# Interface mutations in a minibinder against an OmpR/PhoB-type domain

The target is an OmpR/PhoB-type domain-containing protein from an unclassified Mesorhizobium; the sequence used may represent a single domain.

Target sequence: MIACPLCKAAVGVPALADLLVSRGIRGLEASILGAVWKGKGMPVSTERLFDAMYADDPDGGPSPTRMYLTFNKALARLNSLLDGSGVSVIAVGFRQGYRLALSMGE

The site comprises a helical face and nearby loops and strands, with aromatic, aliphatic and basic side chains. A 71-residue minibinder meets it through helices 1 and 3.

Starting binder sequence: GPEEDYEDLREFIEEDPNIPEDMKEEFLQKLEEIRRRYEAAGGSDDEKFMRELLKLALEVLKFIQAIKQAQ

Folding the sequences together gives this model.
């Protein structure tokens, strides 16, 4: 069978919703993944990630110190949940944000 | 608040599996110096205290990132 263009695209990158369900990604981890996903492979700033993490928080979120510590833990947990999926979230350079990394990139 | 941020950073440094024990002691010593300066100022300069806590937190996170990249 010759692979169709849609089949090739589908095999290359899973849908975000399916990835979240299959890997049990919820809470802050889901907020982070969703925000970098919207970057479409381009870096997403730390400020935009914090905004996504605390968008529904009536108090606006914790202090900057707590945001960074929480983000570090949540990112590590997110990448652990994504292990083996072909998707990860990586830092871009020195403090330039975060982006998706795809191991199935062609 | 200030006290919660201090305790959260202290706990983070103590529990992080990537920080060697000698570096944990060094970071905790810096953290204690930040607290002593805050108390010496009468415990009233929350903005400076919070800024110093943030600077140390970022130093710790930068150290952790450097260790992970070396592995």
């Amino acid at each position: 069978m010759i692979a169709c263009p849609l089949c090739k695209a589908a095999v290359g990158v899973p849908a975000l919703a399916d990835l979240l369900v299959s890997r049990g990604i919820r809470g802050l981890e889901a907020s982070i993944l969703g925000a970098v996903w919207k970057g479409k492979g381009m870096p997403v700033s730390t400020e935009r990630l914090f905004d996504a993490m605390y968008a529904d928080d009536p108090d606006g979120g914790p202090s900057p110190t707590r945001m960074y510590l929480t983000f570090n833990k949540a990112l590590a947990r997110l990448n652990s949940l994504l292990d083996g999926s072909g998707v990860s979230v990586i830092a871009v350079g020195f403090r330039q944000g975060y982006r998706l990394a795809l191991s199935m990139g062609e | 608040g200030p006290e919660e941020d201090y305790e959260d950073l202290r706990e983070f440094i103590e529990e992080d599996p990537n920080i060697p024990e000698d570096m944990k002691e060094e970071f905790l010593q810096k953290l204690e110096e930040i607290r002593r300066r805050y108390e010496a100022a009468g415990g009233s300069d929350d903005e400076k205290f919070m800024r110093e806590l943030l600077k140390l937190a970022l130093e710790v996170l930068k150290f952790i990132q450097a260790i992970k990249q070396a592995q």

All structures and binding outcomes here are predictions, unsupported by experimental measurement. Each trial mutates the best design so far, called the template.

## 1. K62->D and Q65->N

On binder helix 3, K62 rests against target F94, while Q65 grazes target A91 and G93. When K62->D and Q65->N are introduced, predicted binding is essentially unchanged, and the template stays.

D62 keeps the F94 contact and forms a salt bridge with target R95, and N65 hydrogen-bonds to target Y98. The cost of desolvating these polar groups may offset their new interactions.

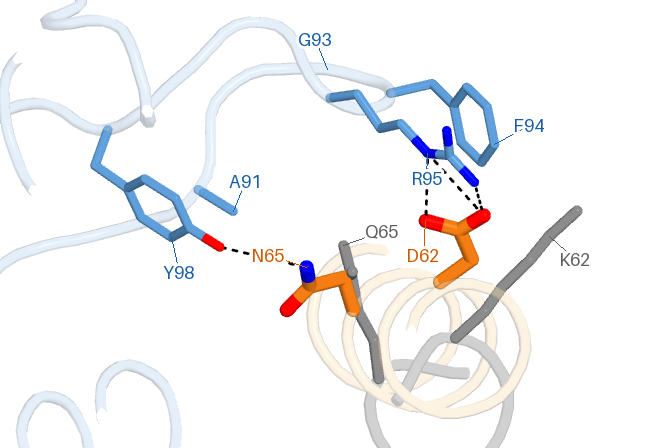
Binder K62->D and Q65->N (old side chains gray, new orange) beside target A91, G93, F94, R95 and Y98 (blue). These views use one predicted model apiece and draw its polar contacts as dashes; the discussion ignores those that don't recur across predictions.

## 2. L54->Y and Q65->N

L54, on helix 3, lies against target P64 and Y68 and shares a backbone hydrogen bond with target T65. Were the binder to take on L54->Y alongside Q65->N, the expected result would be weaker binding.

Y54 contacts all three residues but lacks the hydrogen bond, and N65 meets target F94 without bonding to Y98. Unsatisfied polar groups may contribute, but neither mutation can be singled out.

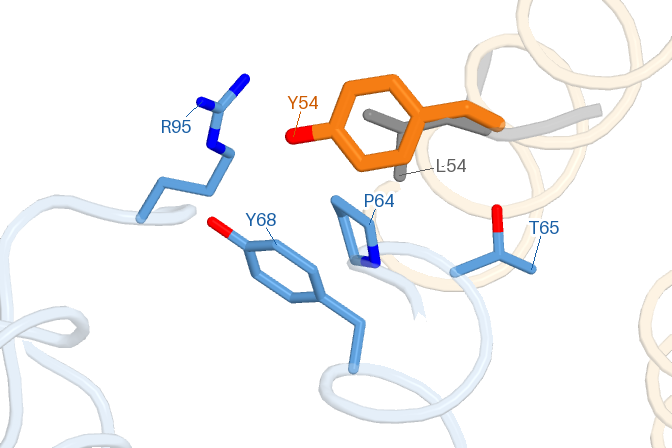
Binder L54->Y with target P64, T65, Y68 and R95.

## 3. D8->A and K62->D

D8, on helix 1, forms a salt bridge with target R66, and K62 contacts target F94. The binder bearing D8->A and K62->D is predicted to engage the target more tightly, and it becomes the template.

A8 packs against R66, which now pairs with binder D5, while D62 bridges to target R95. Both arginines thus have acidic partners, a plausible source of the gain, although the individual contributions are unresolved.

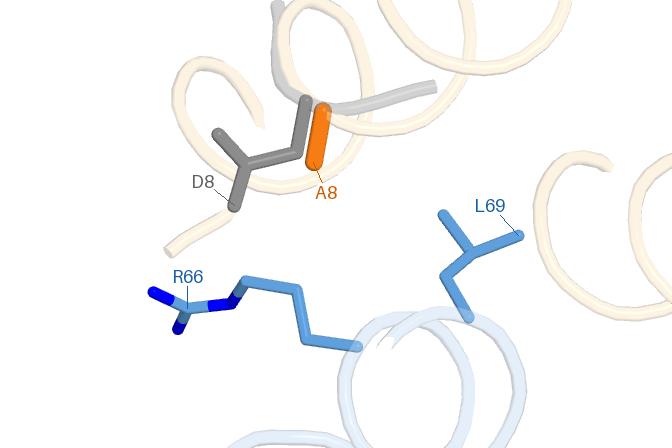
Binder D8->A with target R66 and L69.

## 4. E25->V and Q65->N

E25, on helix 2, has no persistent target contact, and Q65 only brushes target A91. In terms of predicted binding, E25->V with Q65->N makes the binder inferior to the template.

Neither new residue engages the target consistently, so the contacts do not explain the decline. Valine's modest helix propensity is one possible factor.

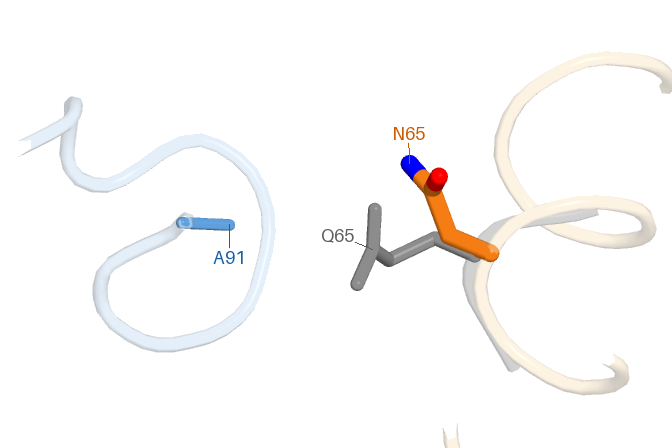
Binder Q65->N with target A91.

## 5. D5->S and L58->F

Binder D5 hydrogen-bonds to target S63, touches T65 and pairs with R66; binder L58 lies against target Y68 and R95. When D5->S and L58->F enter the template, computed binding is greatly weakened.

The variant cannot be placed reliably on the target. Serine removes a charge beside R66, and phenylalanine may crowd Y68; either could be responsible.

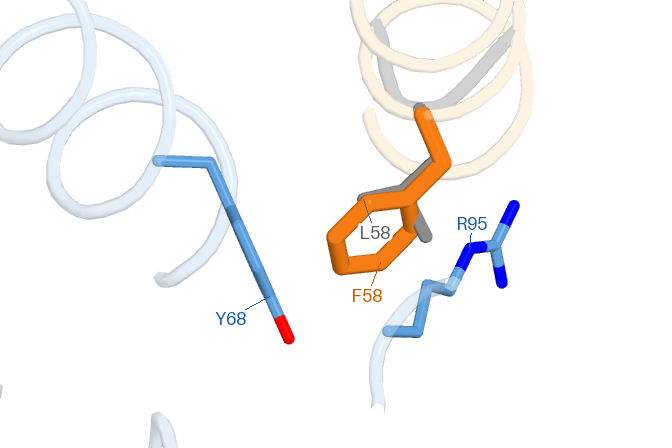
Binder L58->F, overlaid on the template's pose, with target Y68 and R95.

## 6. F12->Y and L58->I

F12, on helix 1, spans target L69, N72 and K73, while L58 meets target Y68 and R95. Were the binder to adopt F12->Y and L58->I, the predicted result would be a large loss of binding.

Y12 keeps its neighbors and adds a hydrogen bond to N72, and I58 retains only Y68. These small changes do not readily account for the loss. Burying a hydroxyl or placing a beta-branched residue in the helix may be costly.

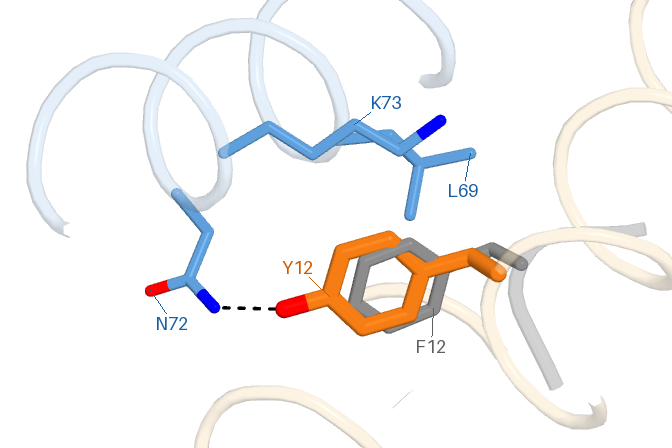
Binder F12->Y with target L69, N72 and K73.

## 7. D5->W and L54->N

D5 engages target S63, T65 and R66, and L54 adjoins target P64, T65 and Y68. The binder bearing D5->W and L54->N is modelled to bind far less tightly than the template.

No dependable binding geometry emerges. Tryptophan cannot replace the salt bridge, and asparagine offers little nonpolar surface to P64, so both may contribute.

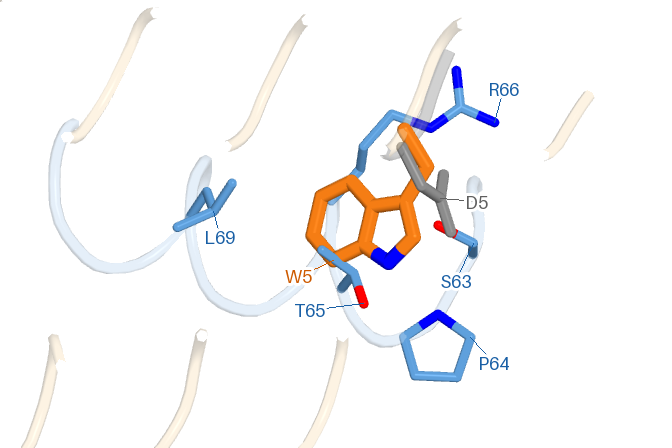
Binder D5->W, overlaid on the template's pose, with target S63, P64, T65, R66 and L69.

## 8. G1->Q and M50->L

The terminal G1 skims target R66, and M50, on helix 3, lightly touches target S63 and T65. For predicted binding, G1->Q with M50->L leaves the binder on par with the template, which is retained.

Q1 makes no lasting contact, and L50 only grazes T65. These peripheral side chains probably supply little direct binding energy.

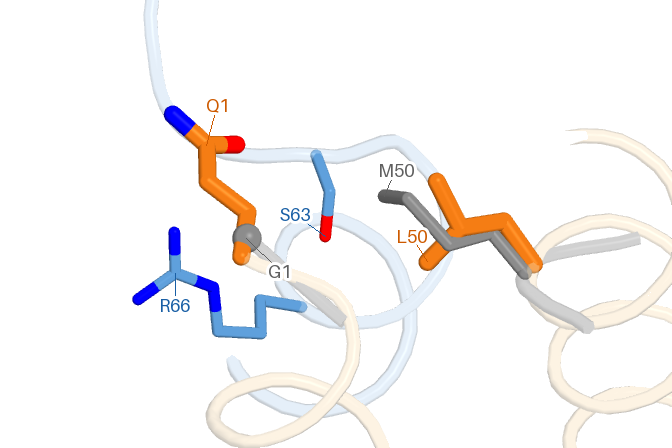
Binder G1->Q and M50->L with target S63 and R66.

## 9. A57->F and L61->F

On helix 3, A57 just reaches target T65 and L69, and L61 rests on target Y68 and N72. When both become phenylalanine, predicted binding falls sharply.

The modelled complex is too uncertain for contacts to be assigned. Two added rings, one helical turn apart, may prevent the helices from approaching closely.

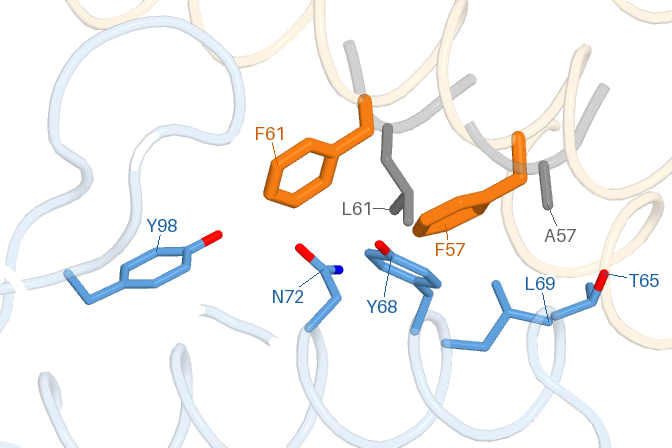
Binder A57->F and L61->F with target T65, Y68, L69, N72 and Y98.

## 10. L61->F and D62->Q

L61 contacts target Y68 and N72, while D62 touches target F94 and pairs with R95. Were the binder to acquire L61->F and D62->Q, a large loss of binding would be expected.

F61 additionally reaches target L69. Q62 loses F94 and exchanges the salt bridge for a hydrogen bond. Both variants containing F61 fare poorly, suggesting that bulk is unwelcome here, though the lost charge may also matter.

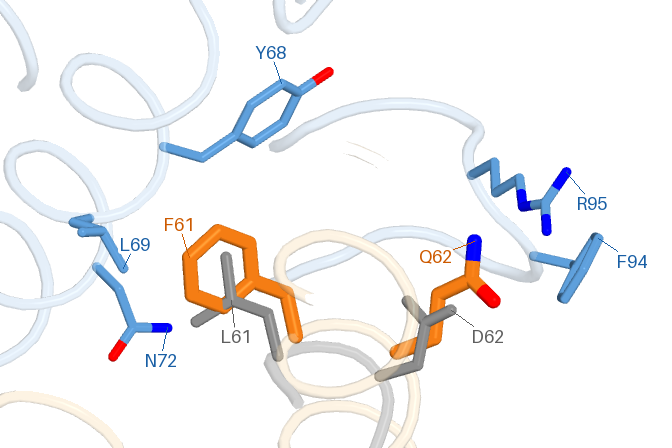
Binder L61->F and D62->Q with target Y68, L69, N72, F94 and R95.

## 11. L9->F and A57->L

L9, on helix 1, sits against target L69, and A57 marginally contacts target T65 and L69. The binder bearing L9->F and A57->L is predicted to bind about as tightly as the template and is not carried forward.

L57 packs against target T65, Y68 and L69, but F9 scarcely reaches L69, and binder L54 loses its backbone hydrogen bond. The gains and losses may cancel.

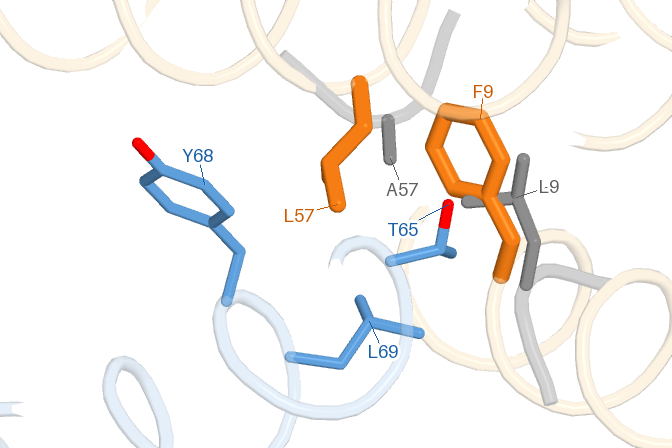
Binder L9->F and A57->L with target T65, Y68 and L69.

## 12. L61->G and Q65->N

L61 lies on target Y68 and N72, and Q65, a turn away, brushes target A91. In terms of computed binding, L61->G with Q65->N makes the binder superior, and both mutations enter the template.

G61 hardly touches Y68, and binder L54 also loses contact with that ring. N65, however, packs against A91 and hydrogen-bonds to target Y98. Because no earlier pair containing Q65->N helped, removing the leucine may let helix 3 settle where asparagine is more useful.

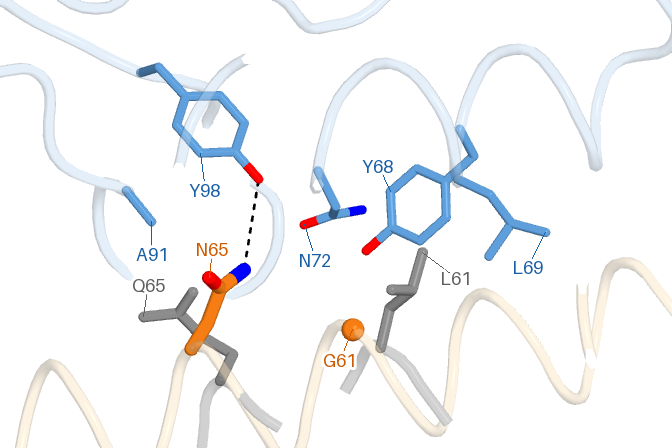
Binder L61->G and Q65->N with target Y68, L69, N72, A91 and Y98.

## 13. E4->V and F12->V

On helix 1, E4 forms a salt bridge with target R66, and F12 covers target L69, N72 and K73. When both are replaced by valine, predicted binding is severely weakened.

No trustworthy docked arrangement results. Valine supplies neither the charge nor the broad aromatic surface, so helix 1 plausibly loses anchoring at both positions.

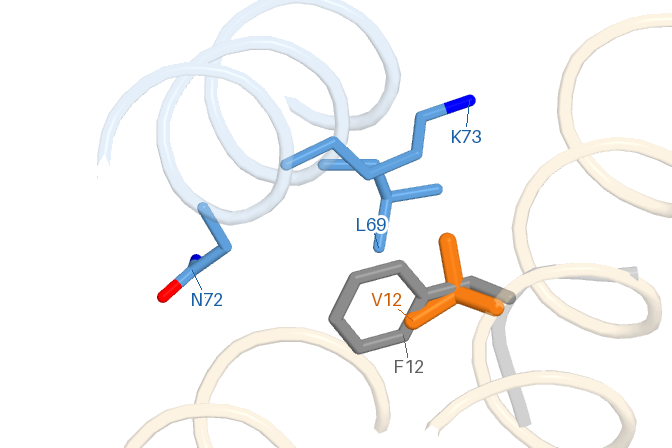
Binder F12->V, overlaid on the template's pose, with target L69, N72 and K73.

## 14. P20->S and A41->E

Neither P20, in a binder loop, nor A41, on helix 2, contacts the target persistently. Were the binder to take on P20->S and A41->E, no appreciable change in binding would be expected, so the template stands.

Both replacements remain outside the interface, which probably explains their tolerance.

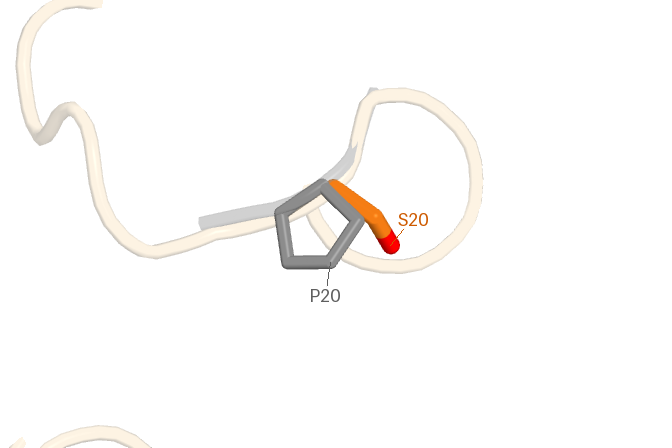
Binder P20->S, with no target residue near enough to draw.

## 15. L53->V and L54->Y

On helix 3, L53 grazes target T65, while L54 contacts target P64 and has a backbone hydrogen bond with T65. The binder bearing L53->V and L54->Y is computed to bind about as tightly as the template, which is kept.

V53 remains marginal. Y54 packs against P64 and T65 without the hydrogen bond, and binder L58 gains contact with target R95. The added packing may compensate. Comparison with trial 2 suggests that tolerance of Y54 depends on the surrounding sequence.

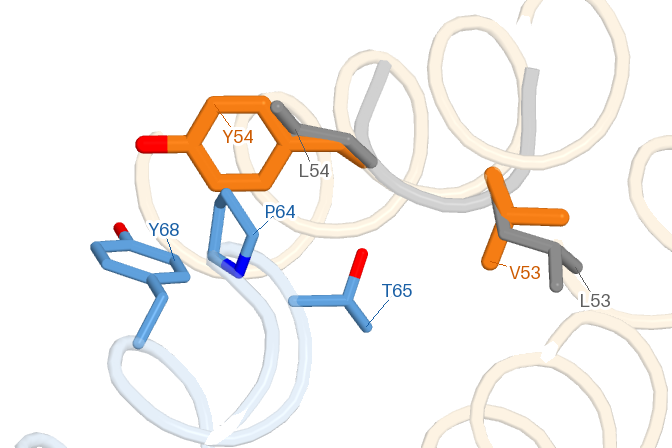
Binder L53->V and L54->Y with target P64, T65 and Y68.

## 16. G1->Y and M50->Q

G1 lies at the fringe of target R66, and M50 at that of target S63 and T65. For predicted binding, G1->Y with M50->Q makes the binder far inferior to the template.

Y1 finds no stable partner and Q50 only skims T65, but binder D5 loses its salt bridge to R66. The damage may therefore be indirect.

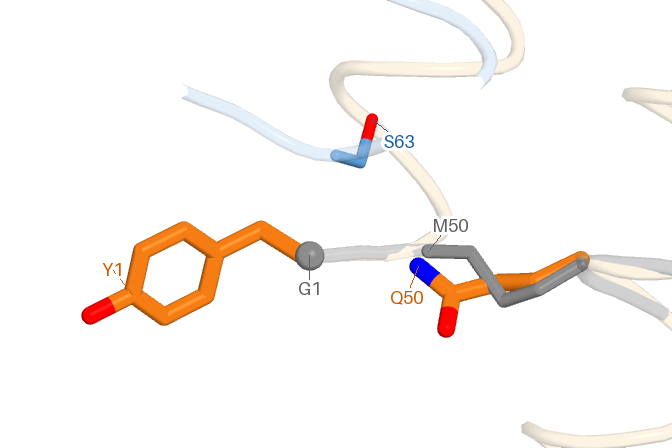
Binder G1->Y and M50->Q with target S63.

## Final design and target preferences

The best design is that of trial 12, carrying D8->A, L61->G, K62->D and Q65->N. It is predicted to bind far better than the starting design, with a confidently modelled interface.

Final binder sequence: GPEEDYEALREFIEEDPNIPEDMKEEFLQKLEEIRRRYEAAGGSDDEKFMRELLKLALEVGDFINAIKQAQ

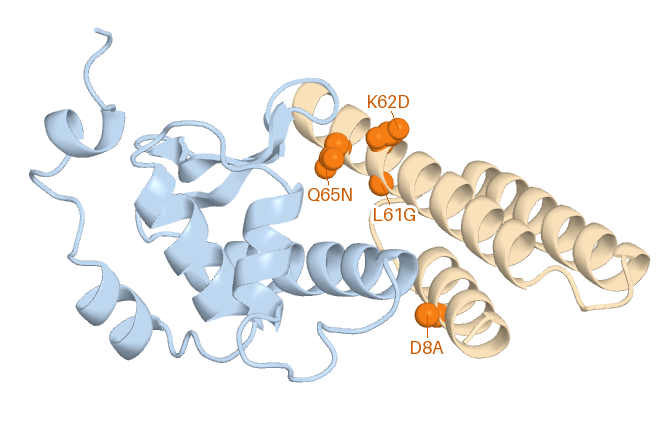
The final complex, with the target pale blue, the binder pale orange and side chains that differ from the start as orange spheres.

The predictions favor a nonpolar center flanked by acidic residues. Binder E4 and D5 pair with target R66, and binder D62 with target R95. Between them, the binder's aromatic F12 covers target L69, N72 and K73, while its leucines at 9, 54 and 58 meet target L69, P64 and Y68, respectively. Near the end of helix 3, glycine at 61 is favored together with asparagine at 65, which bonds to target Y98; binder Q69 adds a hydrogen bond to the backbone of target G93.

Because mutations came in pairs, individual liabilities remain inferences. The predictions disfavor variants that remove the acids at binder positions 4, 5 or 62, replace F12 or L58 even conservatively, or place phenylalanine at 61. They also caution against peripheral mutations that disturb the pairing with target R66.